Changing a minibinder against a LysR family regulator

The target is a LysR family transcriptional regulator from Methylobacterium, possibly a single domain of it.

Target sequence: MATIAILIGTQAGARLLAAASEREAALSAETFLLRLPVRTLPAPLWVQCADPAVSGRLTGYLNALQDEQVRERDARVRRA

Starting binder sequence: SSIEEYKAYSKEELKIMINLFEQRIAELENQLAALPEGSPKYERTKAEYDTVKKWKSEVVEVLNA

Co-folded model of the target and the binder:
């Protein structure tokens, strides 16, 4: 088992990606998140693959990154 | 739209997507059963559940087209 099929869900729909490892899956999910306009965050984002533990870790990772993006955005607003 | 993007996948990929949607739906059902109805987390989880069910139905529609 060298390939992980993942779904990344967004408001616009889901995308199926293939990754060689959990690490590559995390990088793909991060890249996807970082391309979203920050004004649209927080968004209902999640990751699903066949292993529920991996799905939970990847979704948690994506949500933590989203929280950081929102905090940075809000901090900029407060300083202005 | 989502349906146009789903058309780019092979039938095997669409079947993988459906299986993964079903796993997500089952997990969301478990989460909803453990949450107080009307709580903010329940409402967010319910919205995600409804959305994922809609997307699954769209992929099924594409698979069977």
């Amino acid at each position: 088992m060298a390939t992980i099929a993942i779904l990344i869900g967004t408001q616009a729909g889901a995308r199926l990606l293939a990754a060689a490892s959990e690490r590559e899956a995390a990088l793909s999910a991060e890249t996807f998140l970082l391309r979203l306009p920050v004004r649209t965050l927080p968004a209902p984002l999640w990751v699903q693959c066949a292993d529920p533990a991996v799905s939970g870790r990847l979704t948690g990772y994506l949500n933590a990154l989203q929280d950081e993006q929102v905090r940075e955005r809000d901090a900029r607003v407060r300083r202005a | 739209s989502s349906i146009e993007e789903y058309k780019a996948y092979s039938k095997e990929e669409l079947k993988i997507m459906i299986n993964l949607f079903e796993q997500r739906i089952a997990e969301l059902e478990n989460q909803l059963a453990a949450l107080p109805e009307g709580s903010p987390k329940y409402e967010r989880t319910k919205a995600e559940y409804d959305t994922v069910k809609k997307w699954k139905s769209e992929v099924v529609e594409v698979l069977n087209a």

Every structure and outcome here is a computed prediction, and none comes from a measurement.

1. Q: What does F21R, in the binder's second helix, do? A: The mutant ranks far worse than the starting design, which remains our reference. F21 lies against target L7, A14 and W46, and with arginine the model finds no reliable placement for the binder. A charged group probably suits this nonpolar patch much less than an aromatic ring does.

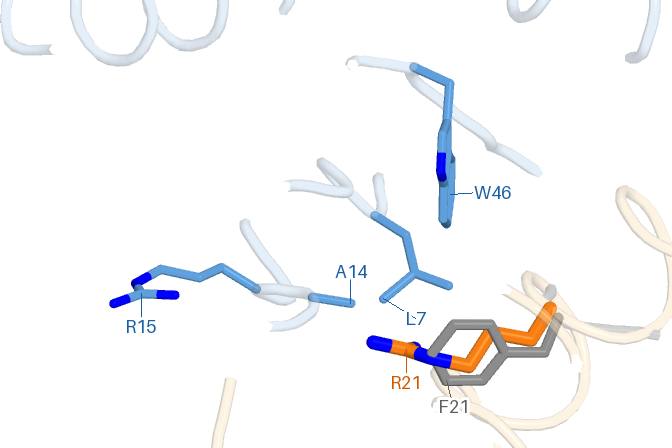
F21R is overlaid on the earlier pose, with the old side chain gray, the new one orange, and target L7, A14, R15 and W46 blue. Each close-up shows one of several predicted models, with close polar atoms joined by dashes; the text follows the consensus of the predictions, so the two can differ.

2. Q: How about Y9M+I16Y, in the binder's first loop and second helix? A: The pair is predicted to be very damaging. Both original residues touch target L16, and Y9 also hydrogen-bonds to its backbone. The mutant has no dependable pose. Losing the tyrosine hydroxyl or adding bulk at position 16 could each be responsible.

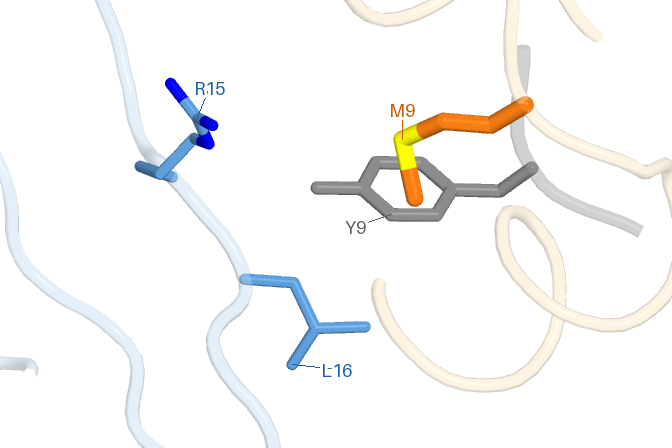
Y9M is shown beside target R15 and L16.

3. Q: What follows from S2M+S57A, in the binder's first and third helices? A: The mutant ranks about the same and is not kept. Position 2 trades a hydrogen bond to the backbone of target A12 for packing against A12 and G13, perhaps an even exchange. Position 57 has no lasting target contact either way.

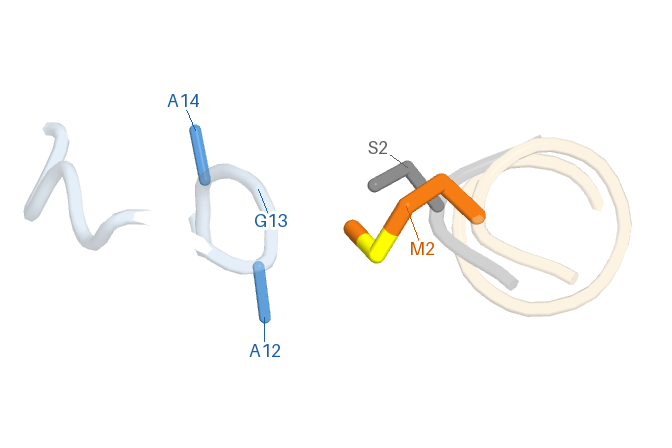
S2M appears with target A12, G13 and A14.

4. Q: How does R24T, in the binder's second helix, fare? A: It ranks worse. The long arginine rests against target W46 and Q48, and the short, branched threonine probably cannot reach as far, though the mutant's pose is too uncertain to confirm this.

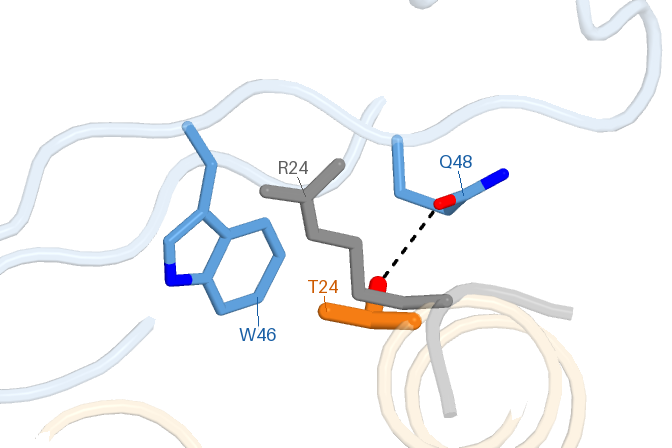
R24T is drawn with target W46 and Q48.

5. Q: And L20P, one turn earlier? A: It is predicted to diminish binding. Binder L20 sits against target L7, Q48 and C49, while the mutant cannot be placed reliably. Proline offers less nonpolar reach and tends to disrupt helices, and either may matter.

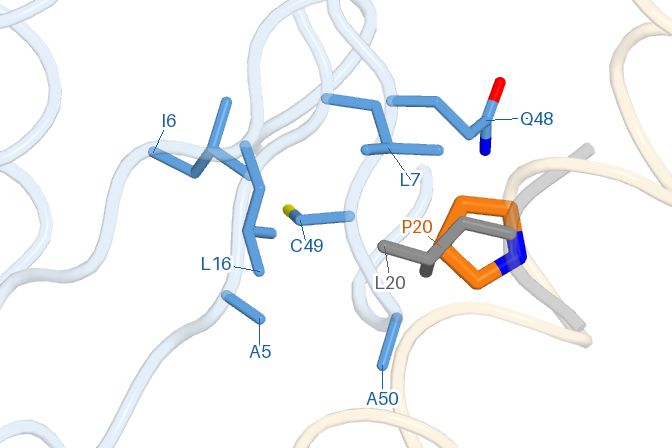
L20P is shown among target residues including L7, Q48 and C49.

6. Q: What happens with M17Y, in the same helix? A: The mutant is far less likely to bind, by the model. Binder M17 contacts target L7 and L16, and no convincing complex emerges with tyrosine. A flexible chain may fit against these leucines where a rigid ring cannot.

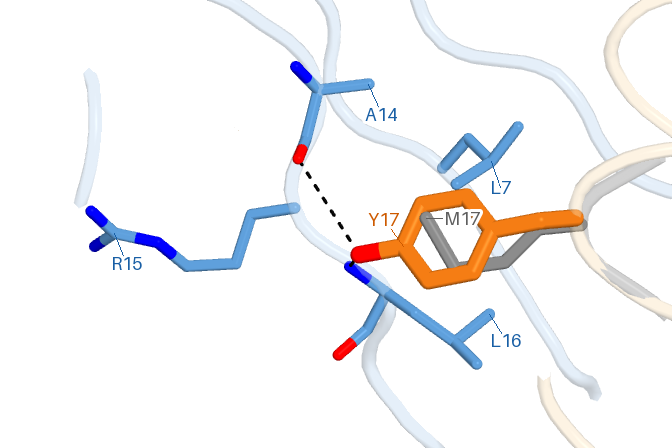
M17Y appears beside target L7, A14, R15 and L16.

7. Q: What does Y6F do in the binder's first helix? A: It ranks better and becomes the reference. Y6 lies against target A14 and hydrogen-bonds to its backbone, whereas F6 only grazes it. Binder S2 also loses its bond to target A12, and binder W55 leaves target G9 and T10 while gaining A14. The binder may settle more comfortably, but these contacts, mostly losses, do not explain the gain.

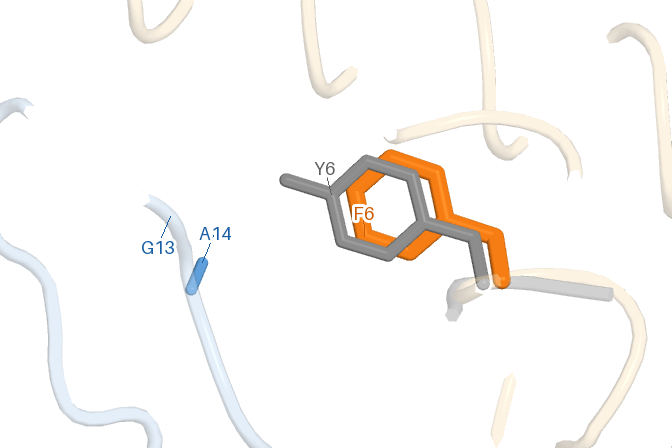
Y6F is drawn with target G13 and A14.

8. Q: Where does M17V+R24M, in the binder's second helix, stand? A: It ranks far worse than the new reference. M17 meets target L7 and L16, and R24 meets target W46 and Q48, but the mutant's placement is unresolved. Valine shortens one side chain and methionine strips the charge from the other, and their effects cannot be separated.

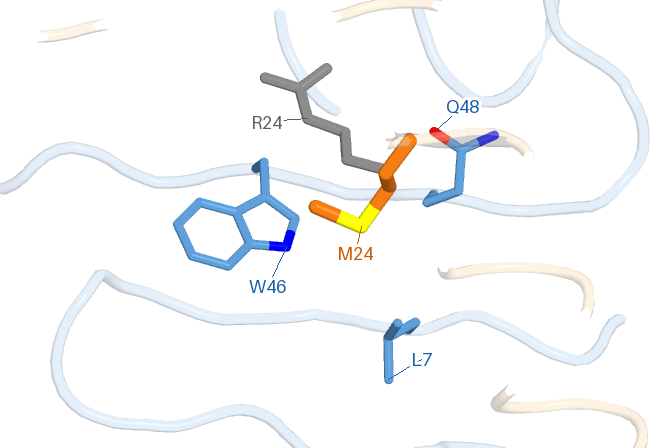
R24M is shown near target L7, W46 and Q48.

9. Q: What about Y9F+E48K, in the binder's loop and third helix? A: Together they are predicted to diminish binding greatly. Y9 hydrogen-bonds to the backbone of target L16, and binder E48 both touches and hydrogen-bonds to target W46. The mutant lacks a trustworthy pose, which could reflect the missing hydroxyl, the reversed charge or both.

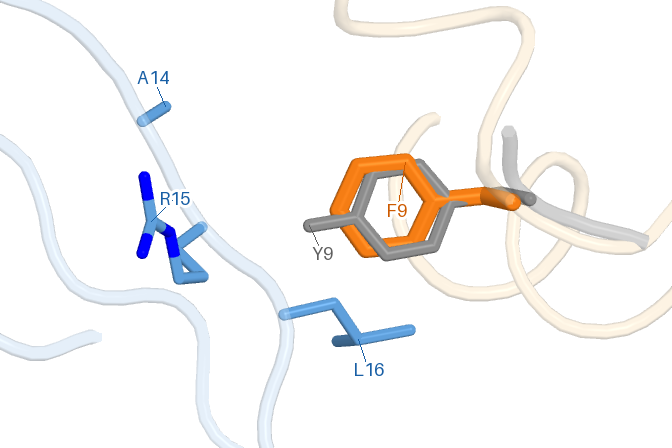
Y9F is overlaid on the earlier pose beside target A14, R15 and L16.

10. Q: And if the pair is Y9F+R24K? A: This mutant also ranks far worse, with no settled pose. Lysine keeps the positive charge but lacks arginine's flat end group to lay against target W46 and Q48. Every mutant that alters binder Y9 has fallen sharply, suggesting that its bond to target L16 matters, although none changes Y9 alone.

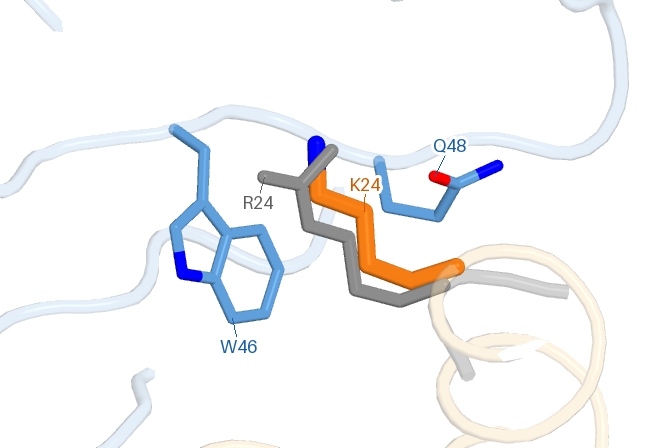
R24K appears with target W46 and Q48.

11. Q: What comes of L20Y in the binder's second helix? A: It is predicted to be very damaging. Tyrosine keeps leucine's contacts with target L7, Q48 and C49, adds A5, L16 and A50, and hydrogen-bonds to the backbones of A5 and A50. Binder Q23 gains a hydrogen bond to target Q48 as binder R24 loses touch with it, and binder W55 regains target T10. The added contacts do not explain the drop, though the larger, more polar side chain may strain the fit.

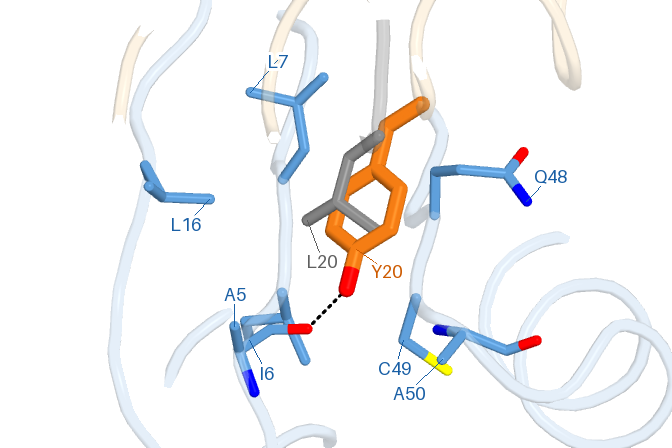
L20Y is drawn among target residues including A5, L7, Q48 and A50.

12. Q: How does I16F, in that same helix, compare? A: By the model, it is far less likely to bind. Binder I16 leans on target L16, and the mutant finds no clear docking position. Phenylalanine is also nonpolar, so size or shape is the likelier problem, which would fit the earlier pair containing I16Y.

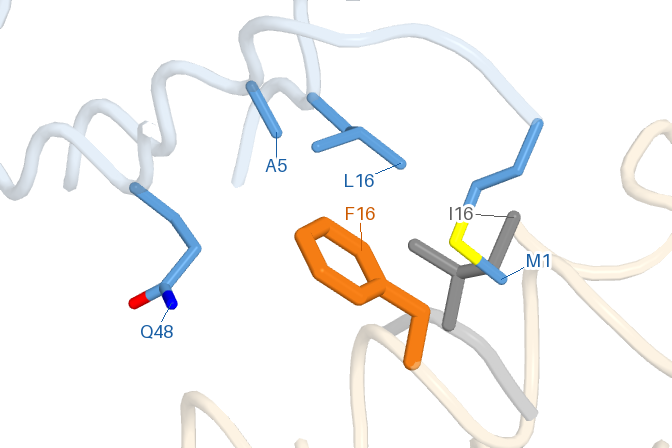
I16F is shown with target M1, A5, L16 and Q48.

13. Q: What is the effect of E48M in the binder's third helix? A: It is predicted to boost binding and joins Y6F in the reference. Methionine gives up glutamate's hydrogen bond to target W46 but stays against that residue and also reaches target T10, Q11 and P44. Binder R24 gains a hydrogen bond to target Q48. An uncharged, flexible chain seems to suit this surface, in keeping with the poor showing of the pair containing E48K.

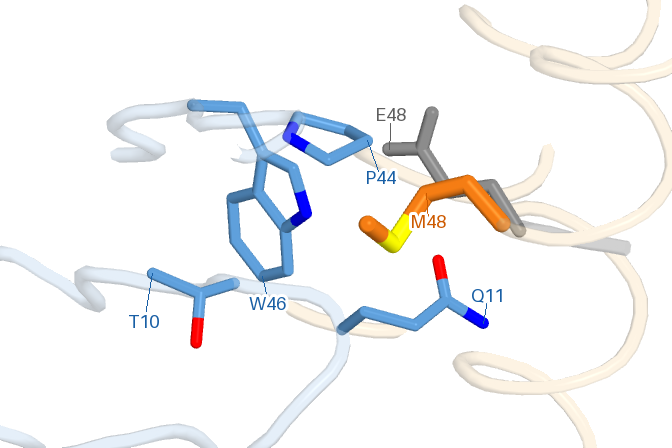
E48M appears beside target T10, Q11, P44 and W46.

14. Q: What does L20Q do in the binder's second helix? A: It ranks far worse. A polar amide replaces the leucine that meets target L7, Q48 and C49, and the modelled complex becomes unreliable. Taken with proline and tyrosine, this suggests a need for a medium-sized, nonpolar residue that suits a helix.

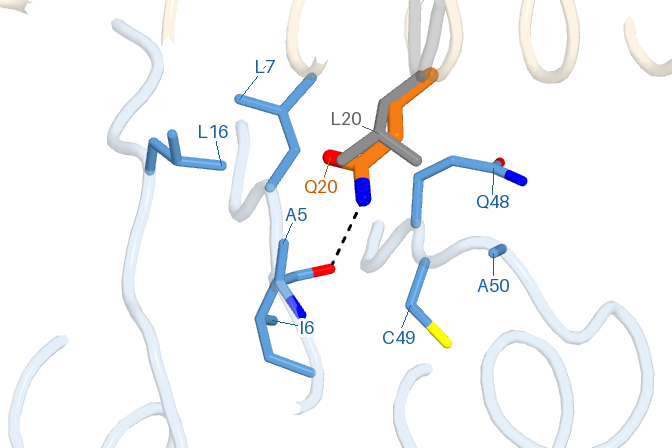
L20Q is drawn among target residues including L7, Q48 and C49.

15. Q: What about E13Q, earlier in that helix? A: It is predicted to be tolerated, ranking about level, and the reference stays. Glutamate and glutamine both lie against target L16, so the charge appears to matter little.

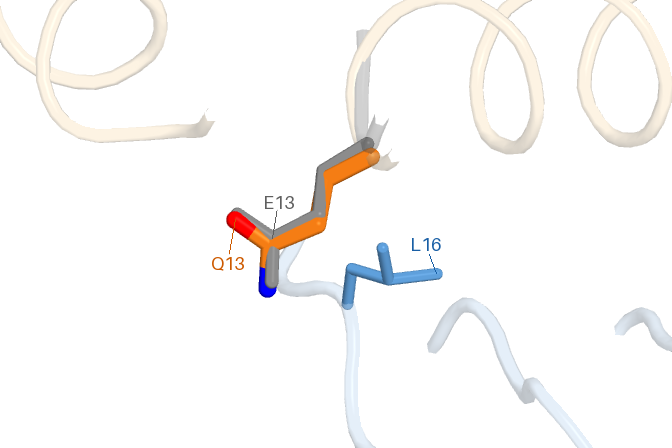
E13Q is shown next to target L16.

16. Q: How does the binder fare with S2Q+E13Q? A: Its rank is essentially unchanged, and neither change is kept. Binder S2 has no lasting target contact in the reference, whereas Q2 touches target G13 and hydrogen-bonds to the backbone of A14. Binder Q13 still meets target L16. The new contacts seem to add little, perhaps because they lie at a mobile chain end.

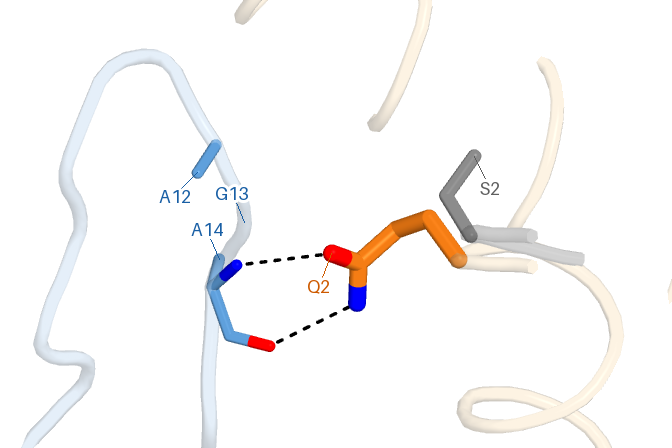
S2Q appears with target A12, G13 and A14.

17. Q: And with S2Q+K46L, in the binder's first and third helices? A: This pair is predicted to be tolerated, with no gain, so the reference holds. Q2 again reaches target G13 and the backbone of A14, while binder position 46 makes no regular target contact as lysine or leucine.

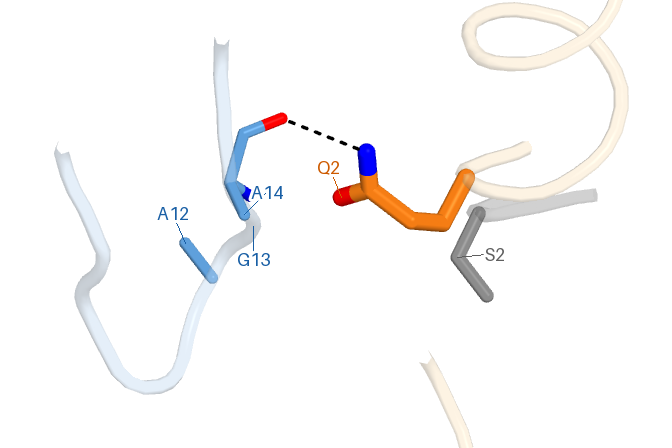
S2Q is drawn beside target A12, G13 and A14.

18. Q: What results from E22G+K54R, in the binder's second and third helices? A: The pair is predicted to be advantageous and is carried into the reference. Neither position keeps contact with the target before or after, so contacts do not explain the gain, and neither change can be credited alone.

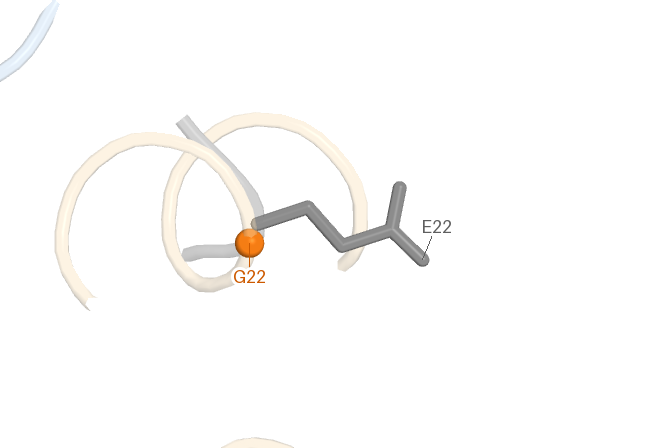
E22G is shown with no target residue near enough to draw.

The best design overall is Y6F+E22G+E48M+K54R, which ranks far better than the start and has a confidently predicted interface.

Final binder sequence: SSIEEFKAYSKEELKIMINLFGQRIAELENQLAALPEGSPKYERTKAMYDTVKRWKSEVVEVLNA

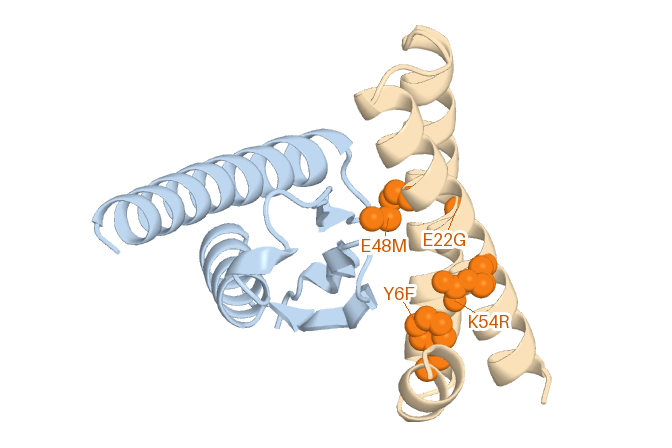
The whole final complex shows the target in pale blue and the binder in pale orange, with side chains that differ from the start as orange spheres.

What, then, does this target want from a binder? The predictions favor a closely fitted nonpolar face on the binder's second helix, with flexible M17 against target L7 and L16, medium-sized L20 against target L7, Q48 and C49, and aromatic F21 against target L7, A14 and W46. At one end they favor the long binder R24, which in the final model lies along target W46 and Q48 and hydrogen-bonds to Q48 and the backbone of V47. At the other, they favor keeping binder Y9 and its bond to the backbone of target L16, though that evidence comes only from paired changes.

On the binder's third helix, the predictions prefer methionine to glutamate at position 48, against target T10, Q11 and W46. Nearby, binder T51 hydrogen-bonds to target Q11, binder V52 meets target W46, and binder W55 covers target G13 and A14, but no mutant tests these positions. Phenylalanine is favored over tyrosine at binder position 6, and G22 with R54 is favored as a pair. Binder positions 2, 13, 46 and 57 tolerate the changes tried.

The predictions argue against arginine at binder position 21, aromatic rings at 16 or 17, proline, tyrosine or glutamine at 20, and a short side chain such as threonine at 24. They favor preserving the size and nonpolar character of the central side chains over simply adding contacts.